Interviewer: The target is a GNAT family acetyltransferase from Eremococcus coleocola.

Target sequence: MENLVLVHVRPRHQKNVMAYRQAFLASGESMDGSSDLQDFTDFQAWYDQVQASSQRETVKAGWVPASQYICLQRGHQEVLGMLQFRHELNNYLKEIGGHIGYSVHPDYRNQGIAQTMLKEALKICYHQGMAKVLVTCHASNKASQKVIEACGGVRDESSFDPNSGEEVYRYWIQVN

Starting binder: MELSEEELRRLAERARREGYKVELRERGDEVILFVARPGQPRQFVIYSGSELNPEERRFVEEFLRRYRR

Co-folded model of the target and the binder:
Amino acid sequence: MENLVLVHVRPRHQKNVMAYRQAFLASGESMDGSSDLQDFTDFQAWYDQVQASSQRETVKAGWVPASQYICLQRGHQEVLGMLQFRHELNNYLKEIGGHIGYSVHPDYRNQGIAQTMLKEALKICYHQGMAKVLVTCHASNKASQKVIEACGGVRDESSFDPNSGEEVYRYWIQVN
Amino acid sequence: MELSEEELRRLAERARREGYKVELRERGDEVILFVARPGQPRQFVIYSGSELNPEERRFVEEFLRRYRR
């Protein structure tokens, strides 16, 4: 799919963000990289949490500053994917979450959206002065493994997610 | 506050008895405790010999107090 952009989520995206949420609820799949959108029935409450999380002064204790992006096709308003960039790593993120979490709308998979989002996020990380980026996925998630490896990911020691009971593959991507 | 390897192993055993999902991993000279409660989003990753954040400290202190009795 061509003409994809990552943009910061804004209030005008409400309708299509909530449609994205509904598509994942219908499929029963996890909505990674969405700042826990699945837990909010109210867009404004979710958006306020996203804004609070974007700044060190207001982010929850034990959490790190993070930026919430959506993926759009230029000239269109449908949300094709979501990506969260965590600006630093706490213990949880070092082992399980990584710098970047993402998801792709269930109806738009296998169109290169995940790989494009990750590549764009790596440019953001580079411009933030980072030398390397940690990206993770569950061992069962072969699609994400391929996307991360295609973007230059190199395996480090695996970790564990106690919620899923799965091994977590940890990849470092050099961005300079 | 920081916990030794022995304290993490003890914490893991007690959390397991309380119904938490628990895994211990050894990595070099340190032990890593992974703990989560089924059906709840809250989970912790705690390294031996590392300073606990406030939420980790609260969790650990609650278990330590309980098991001293």
């Amino acid at each position: 799919m061509e003409n994809l952009v990552l943009v910061h989520v804004r209030p005008r995206h409400q309708k299509n963000v909530m449609a994205y949420r509904q598509a994942f609820l219908a499929s029963g799949e996890s909505m990674d990289g969405s700042s826990d959108l699945q837990d909010f029935t109210d867009f404004q409450a979710w958006y306020d949490q996203v804004q609070a999380s974007s700044q060190r002064e207001t982010v929850k204790a034990g959490w790190v500053p993070a930026s919430q992006y959506i993926c759009l096709q230029r000239g269109h308003q449908e949300v094709l994917g979501m990506l969260q960039f965590r600006h630093e790593l706490n213990n949880y993120l070092k082992e399980i979450g990584g710098h970047i979490g993402y998801s792709v709308h269930p109806d738009y998979r296998n169109q290169g959206i995940a790989q494009t989002m990750l590549k764009e996020a790596l440019k953001i990380c580079y411009h933030q002065g980072m030398a390397k980026v940690l990206v993770t996925c569950h061992a069962s998630n072969k699609a994400s493994q391929k996307v991360i490896e295609a973007c230059g990911g190199v395996r480090d020691e695996s970790s564990f997610d106690p919620n899923s009971g799965e091994e977590v593959y940890r990849y470092w991507i050099q961005v300079n | 506050m920081e916990l030794s390897e022995e304290e993490l192993r003890r914490l893991a055993e007690r959390a397991r008895r309380e119904g938490y999902k628990v895994e211990l991993r050894e990595r070099g000279d340190e032990v890593i405790l992974f703990v989560a409660r089924p059906g709840q989003p809250r989970q912790f990753v705690i390294y031996s010999g590392s300073e606990l954040n406030p939420e980790e400290r609260r969790f650990v202190e609650e278990f330590l107090r309980r098991y001293r009795r």

Designer: All structures and binding changes here come from a model's predictions, not from measurements.

Interviewer: If F34→Y + Q43→V were the only difference from the starting binder, would binding remain the same?

Designer: No, it is predicted to increase greatly. On the binder's second strand, Y34 keeps phenylalanine's contacts with the target's E95, F160 and P162, reaches S159, and adds a hydrogen bond to E95. In the following loop, V43 stays against the target's Y92 and P162 but trades N163 for I96, a nonpolar neighbor that plausibly suits valine. The credit can't be divided, and both changes carry forward.

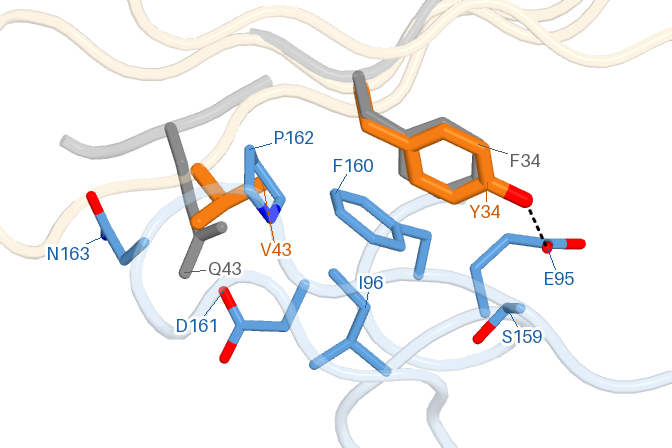
F34→Y + Q43→V near the target's E95, I96, F160 and P162, with old side chains gray, new ones orange and target residues blue. Only one of the repeated predictions is pictured each time, with dashes for its possible hydrogen bonds; the description keeps to bonds found in a majority of the models.

Interviewer: Which direction does affinity move with E23→Y + R27→E?

Designer: Sharply downward in the prediction. Both sit on the binder's first strand. Y23 still rests on the target's F160, but R27's salt bridges to the target's E95 and E157 disappear, as does its hydrogen bond to the S158 backbone. Glutamate beside E157 probably adds repulsion.

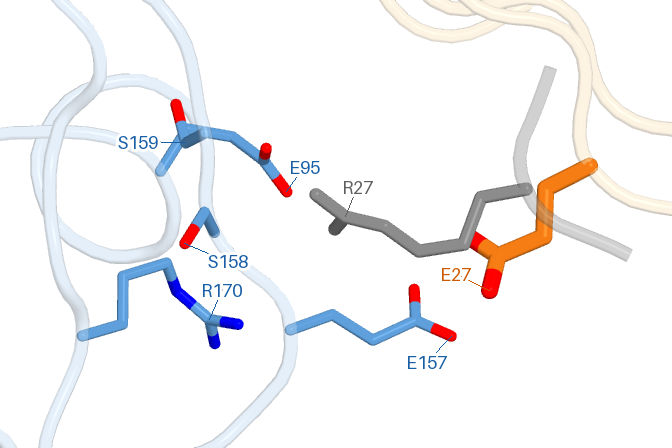
R27→E with the target's E95, E157, S158 and R170.

Interviewer: Imagine a mutant differing from the best design so far only by R25→L + R42→Y. How would its affinity compare?

Designer: It is expected to be lower. On the first strand, L25 keeps contact with the target's F160, but cannot reproduce arginine's salt bridge to E167 or hydrogen bond to the S159 backbone. The binder's loop residue 42 goes from grazing the target to no stable contact, so position 25 seems the likelier cause.

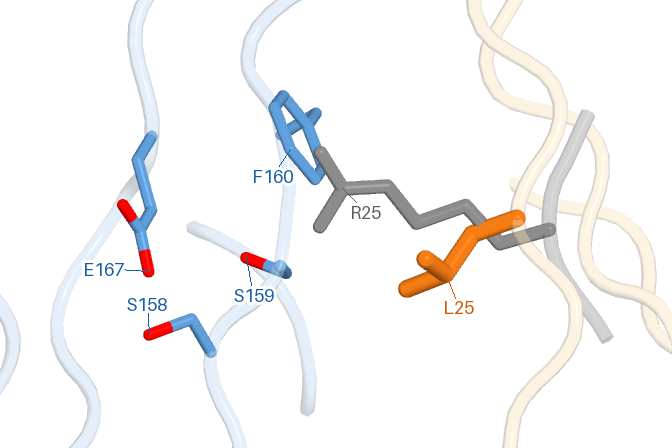
R25→L with the target's S159, F160 and E167.

Interviewer: Does the E23→I + A36→Y + V43→D mutant retain less affinity than the best design so far?

Designer: Yes, far less is predicted, and the model cannot place the binder reliably. Aspartate may be unwelcome where V43 meets the target's Y92, I96 and P162, and tyrosine may crowd the second strand near P162. Neither idea is tested separately.

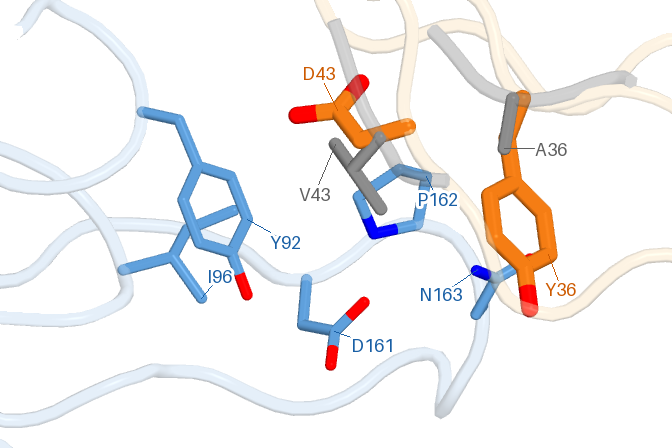
V43→D and A36→Y, overlaid on the earlier pose, with the target's Y92, I96, P162 and N163.

Interviewer: What happens to binding if we go with E23→F + V45→F?

Designer: Predicted binding gets much weaker, with no dependable pose. V45, on the binder's third strand, lies against N91, Y92 and E95 of a target helix. A ring may be too large there, though F23 could also contribute.

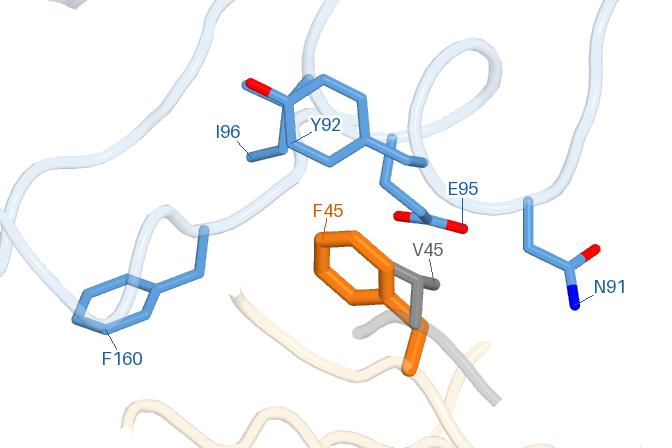
V45→F with the target's N91, Y92, E95 and I96.

Interviewer: If R25→I + R27→N + Y47→L were the only difference from the best design so far, would binding remain the same?

Designer: No, the model has it falling steeply and leaves the pose uncertain. The binder gives up both arginines that pair with the target's E95, E157 and E167, plus the third-strand hydroxyl that bonds to E95. Losing so much charge complementarity is a plausible explanation.

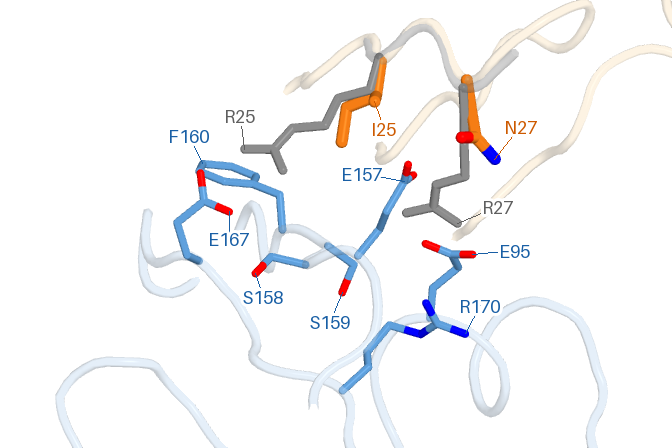
R27→N and R25→I, overlaid on the earlier pose, with the target's E95, E157 and E167.

Interviewer: Which way does affinity move with E23→N + N53→T?

Designer: Downward, by prediction. N23 still touches the target's F160. In the loop after the third strand, however, T53 loses asparagine's contact with the target's G62. The binder's P54 also leaves the target's A61, and its R25 leaves F160. These small losses may add up.

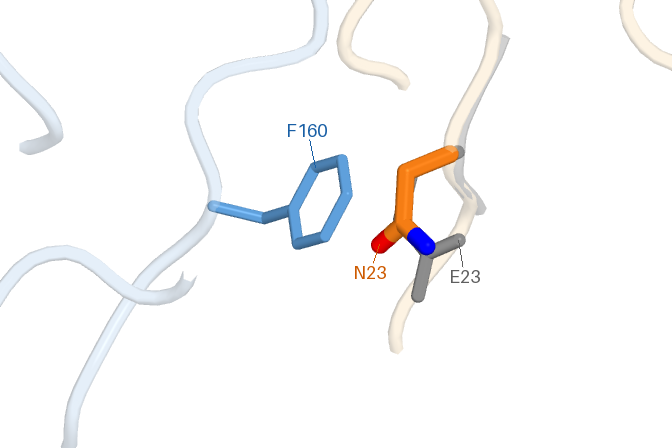
E23→N with the target's F160.

Interviewer: Picture a mutant with only I32→F + R42→Y. How would it compare with the best design so far?

Designer: Its computed affinity is much lower. Both rings find partners: second-strand F32 presses on the target's E95, which isoleucine only brushes, and Y42 meets the target's Y92. Meanwhile the binder's Y47 loses hold of the target's N91 and E95. Crowding around E95 is possible, but the contacts don't settle it.

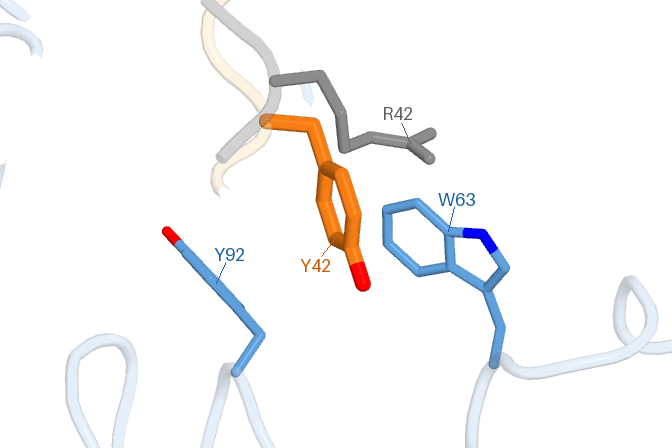
R42→Y with the target's W63 and Y92.

Interviewer: Does E23→D + A36→D + P41→Q retain less affinity than the best design so far?

Designer: Yes, much less in the model. D23 stays on the target's F160, D36 gains a hydrogen bond to its N163, and Q41 gains one to its D39. But the backbone hydrogen bonds from binder residues 40 and 41 to N163 vanish, and the binder's Y34 slips off F160. The new bonds may come at the cost of the loop's fit.

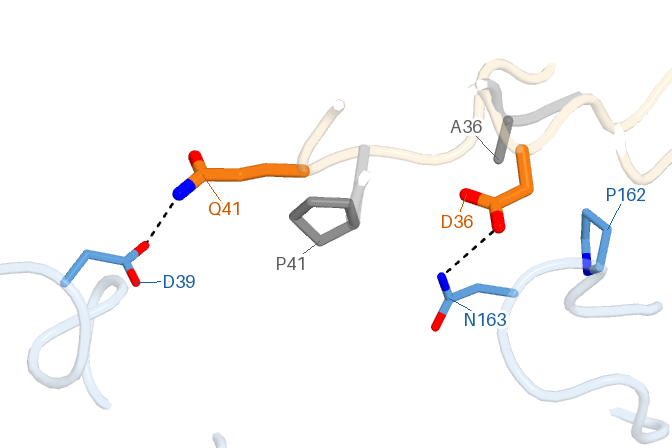
A36→D and P41→Q with the target's D39, P162 and N163.

Interviewer: What happens if we go with K21→V + R27→F?

Designer: Modelled binding weakens greatly, and no convincing pose emerges. First-strand K21 normally leans on the target's P162, which a shorter valine might miss. Phenylalanine cannot replace R27's salt bridges to the target's E95 and E157, which is probably the larger loss.

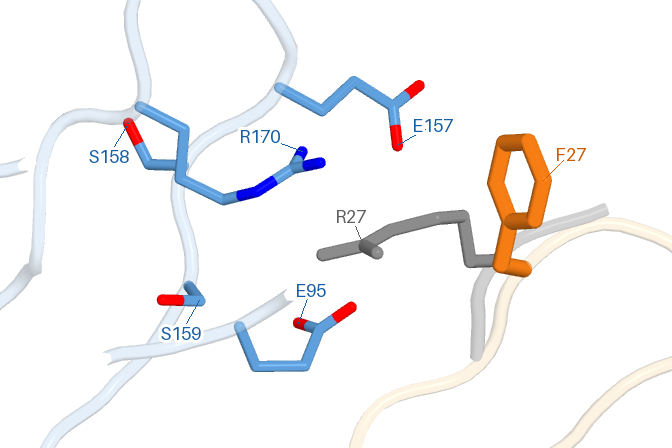
R27→F, overlaid on the earlier pose, with the target's E95, E157 and S158.

Interviewer: With R14→E + E23→K + Y47→P as the only difference from the best design so far, would binding stay the same?

Designer: No, it is predicted to increase. Position 14, in the binder's first helix, has no lasting target contact either way. K23 rests on the target's F160 as glutamate does. P47 keeps contact with the target's N91 but gives up E95, so tyrosine's hydrogen bond appears dispensable. The contacts don't explain the gain, although lysine may better suit the nearby acidic surface. All three changes carry forward.

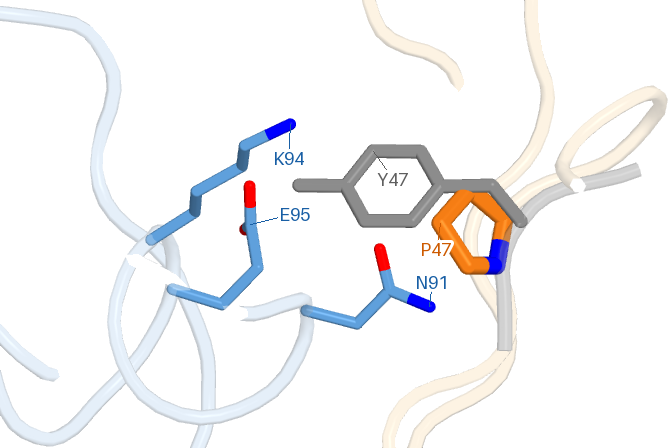
Y47→P with the target's N91, K94 and E95.

Interviewer: Which direction does affinity take with R25→V + P41→V + V45→T?

Designer: Steeply downward in the prediction, with the pose unresolved. Valine cannot make R25's bonds to the target's E167 and the S158 and S159 backbone. Replacing P41 may loosen the loop at the target's N163, and T45 brings a hydroxyl toward its Y92 and I96. Any of these could matter.

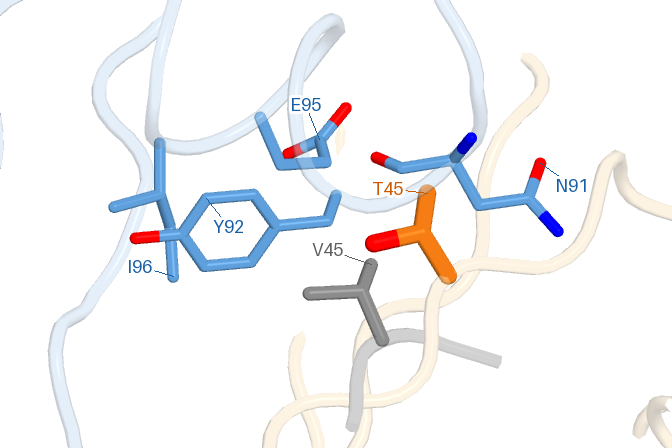
V45→T, overlaid on the earlier pose, with the target's N91, Y92, E95 and I96.

Interviewer: Imagine changing only R27→M + I32→K. How would affinity compare with the best design so far?

Designer: It is expected to be far lower. M27 merely skims the target's E157, without arginine's salt bridges or backbone bond. K32 picks up a salt bridge to the target's E95, while the binder's R25 switches from E167 to E157 and lets go of S159. Placement of the positive charges seems to matter.

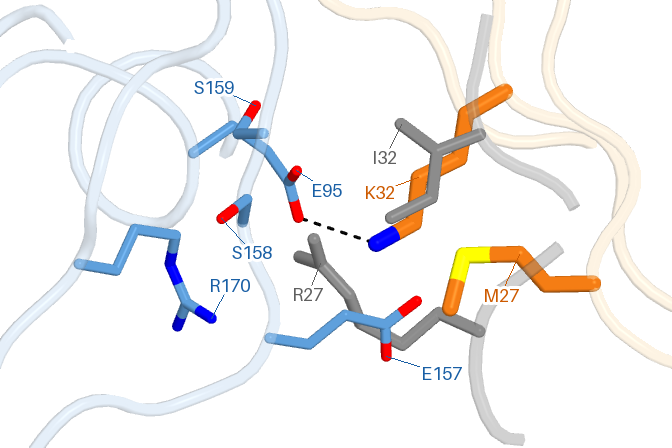
R27→M and I32→K with the target's E95, E157 and S159.

Interviewer: Does R27→K + P47→I retain less affinity than the best design so far?

Designer: No, it is predicted to retain about the same. K27 loses the salt bridge to the target's E157 but still touches it, and keeps the bonds to E95 and the S158 backbone. I47 meets the target's N91, as proline does. A long cation apparently suffices at 27, but neither change is kept.

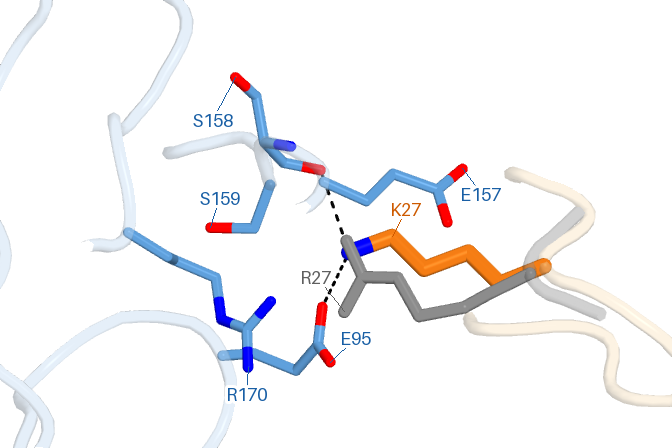
R27→K with the target's E95, E157, S158 and R170.

Interviewer: And what happens with R27→Y + P41→I?

Designer: Predicted binding gets far weaker, without a trustworthy pose. Tyrosine offers no positive charge to the target's E95 and E157, and isoleucine may reshape the loop beside its N163. Their effects can't be separated.

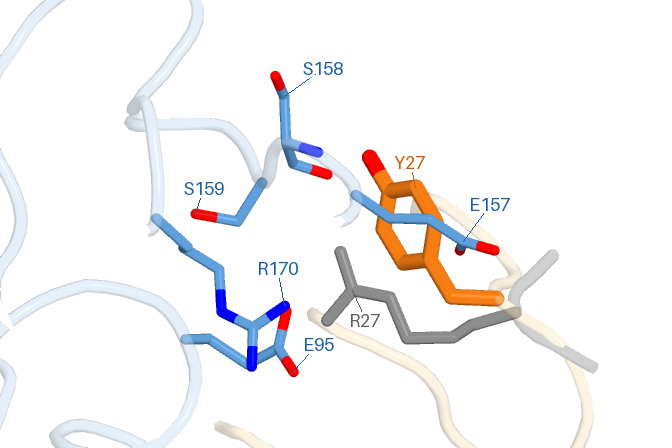
R27→Y, overlaid on the earlier pose, with the target's E95, E157 and S158.

Interviewer: Which design is best overall?

Designer: The one with R14→E + E23→K + F34→Y + Q43→V + Y47→P. It has a confidently modelled interface and is predicted to bind far better than the starting binder.

Final sequence: MELSEEELRRLAEEARREGYKVKLRERGDEVILYVARPGQPRVFVIPSGSELNPEERRFVEEFLRRYRR

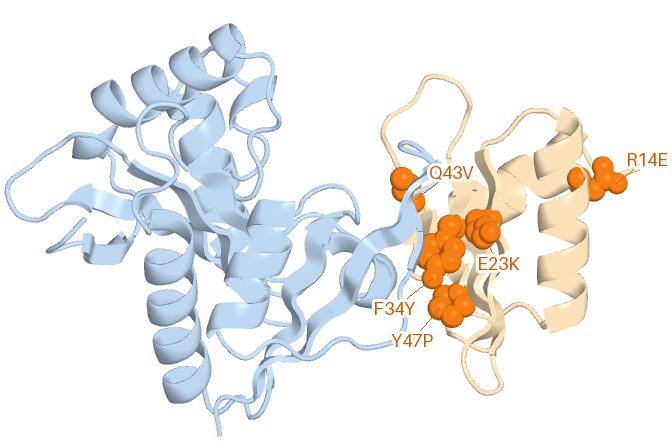
The whole final complex, with the target pale blue, the binder pale orange and side chains that differ from the start as orange spheres.

Interviewer: What does this target want from a binder?

Designer: The predictions favor long positive side chains facing the target's E95, E157 and E167: arginine at binder position 25, and arginine or lysine at 27. They favor tyrosine at 34, bonding to E95 while covering F160 and P162, and compact valines at 43 and 45 against Y92 and I96. The best design also has lysine at 23 over F160 and proline at 41, where the backbone meets N163. Position 47, beside N91, accepts proline or isoleucine.

They argue against neutral or acidic residues at 27, losing arginine at 25 or proline at 41, acid at 43, and rings at 32, 42 or 45. Every mutant combines changes, so these preferences are inferred, with the most consistent support for a positive charge at 27.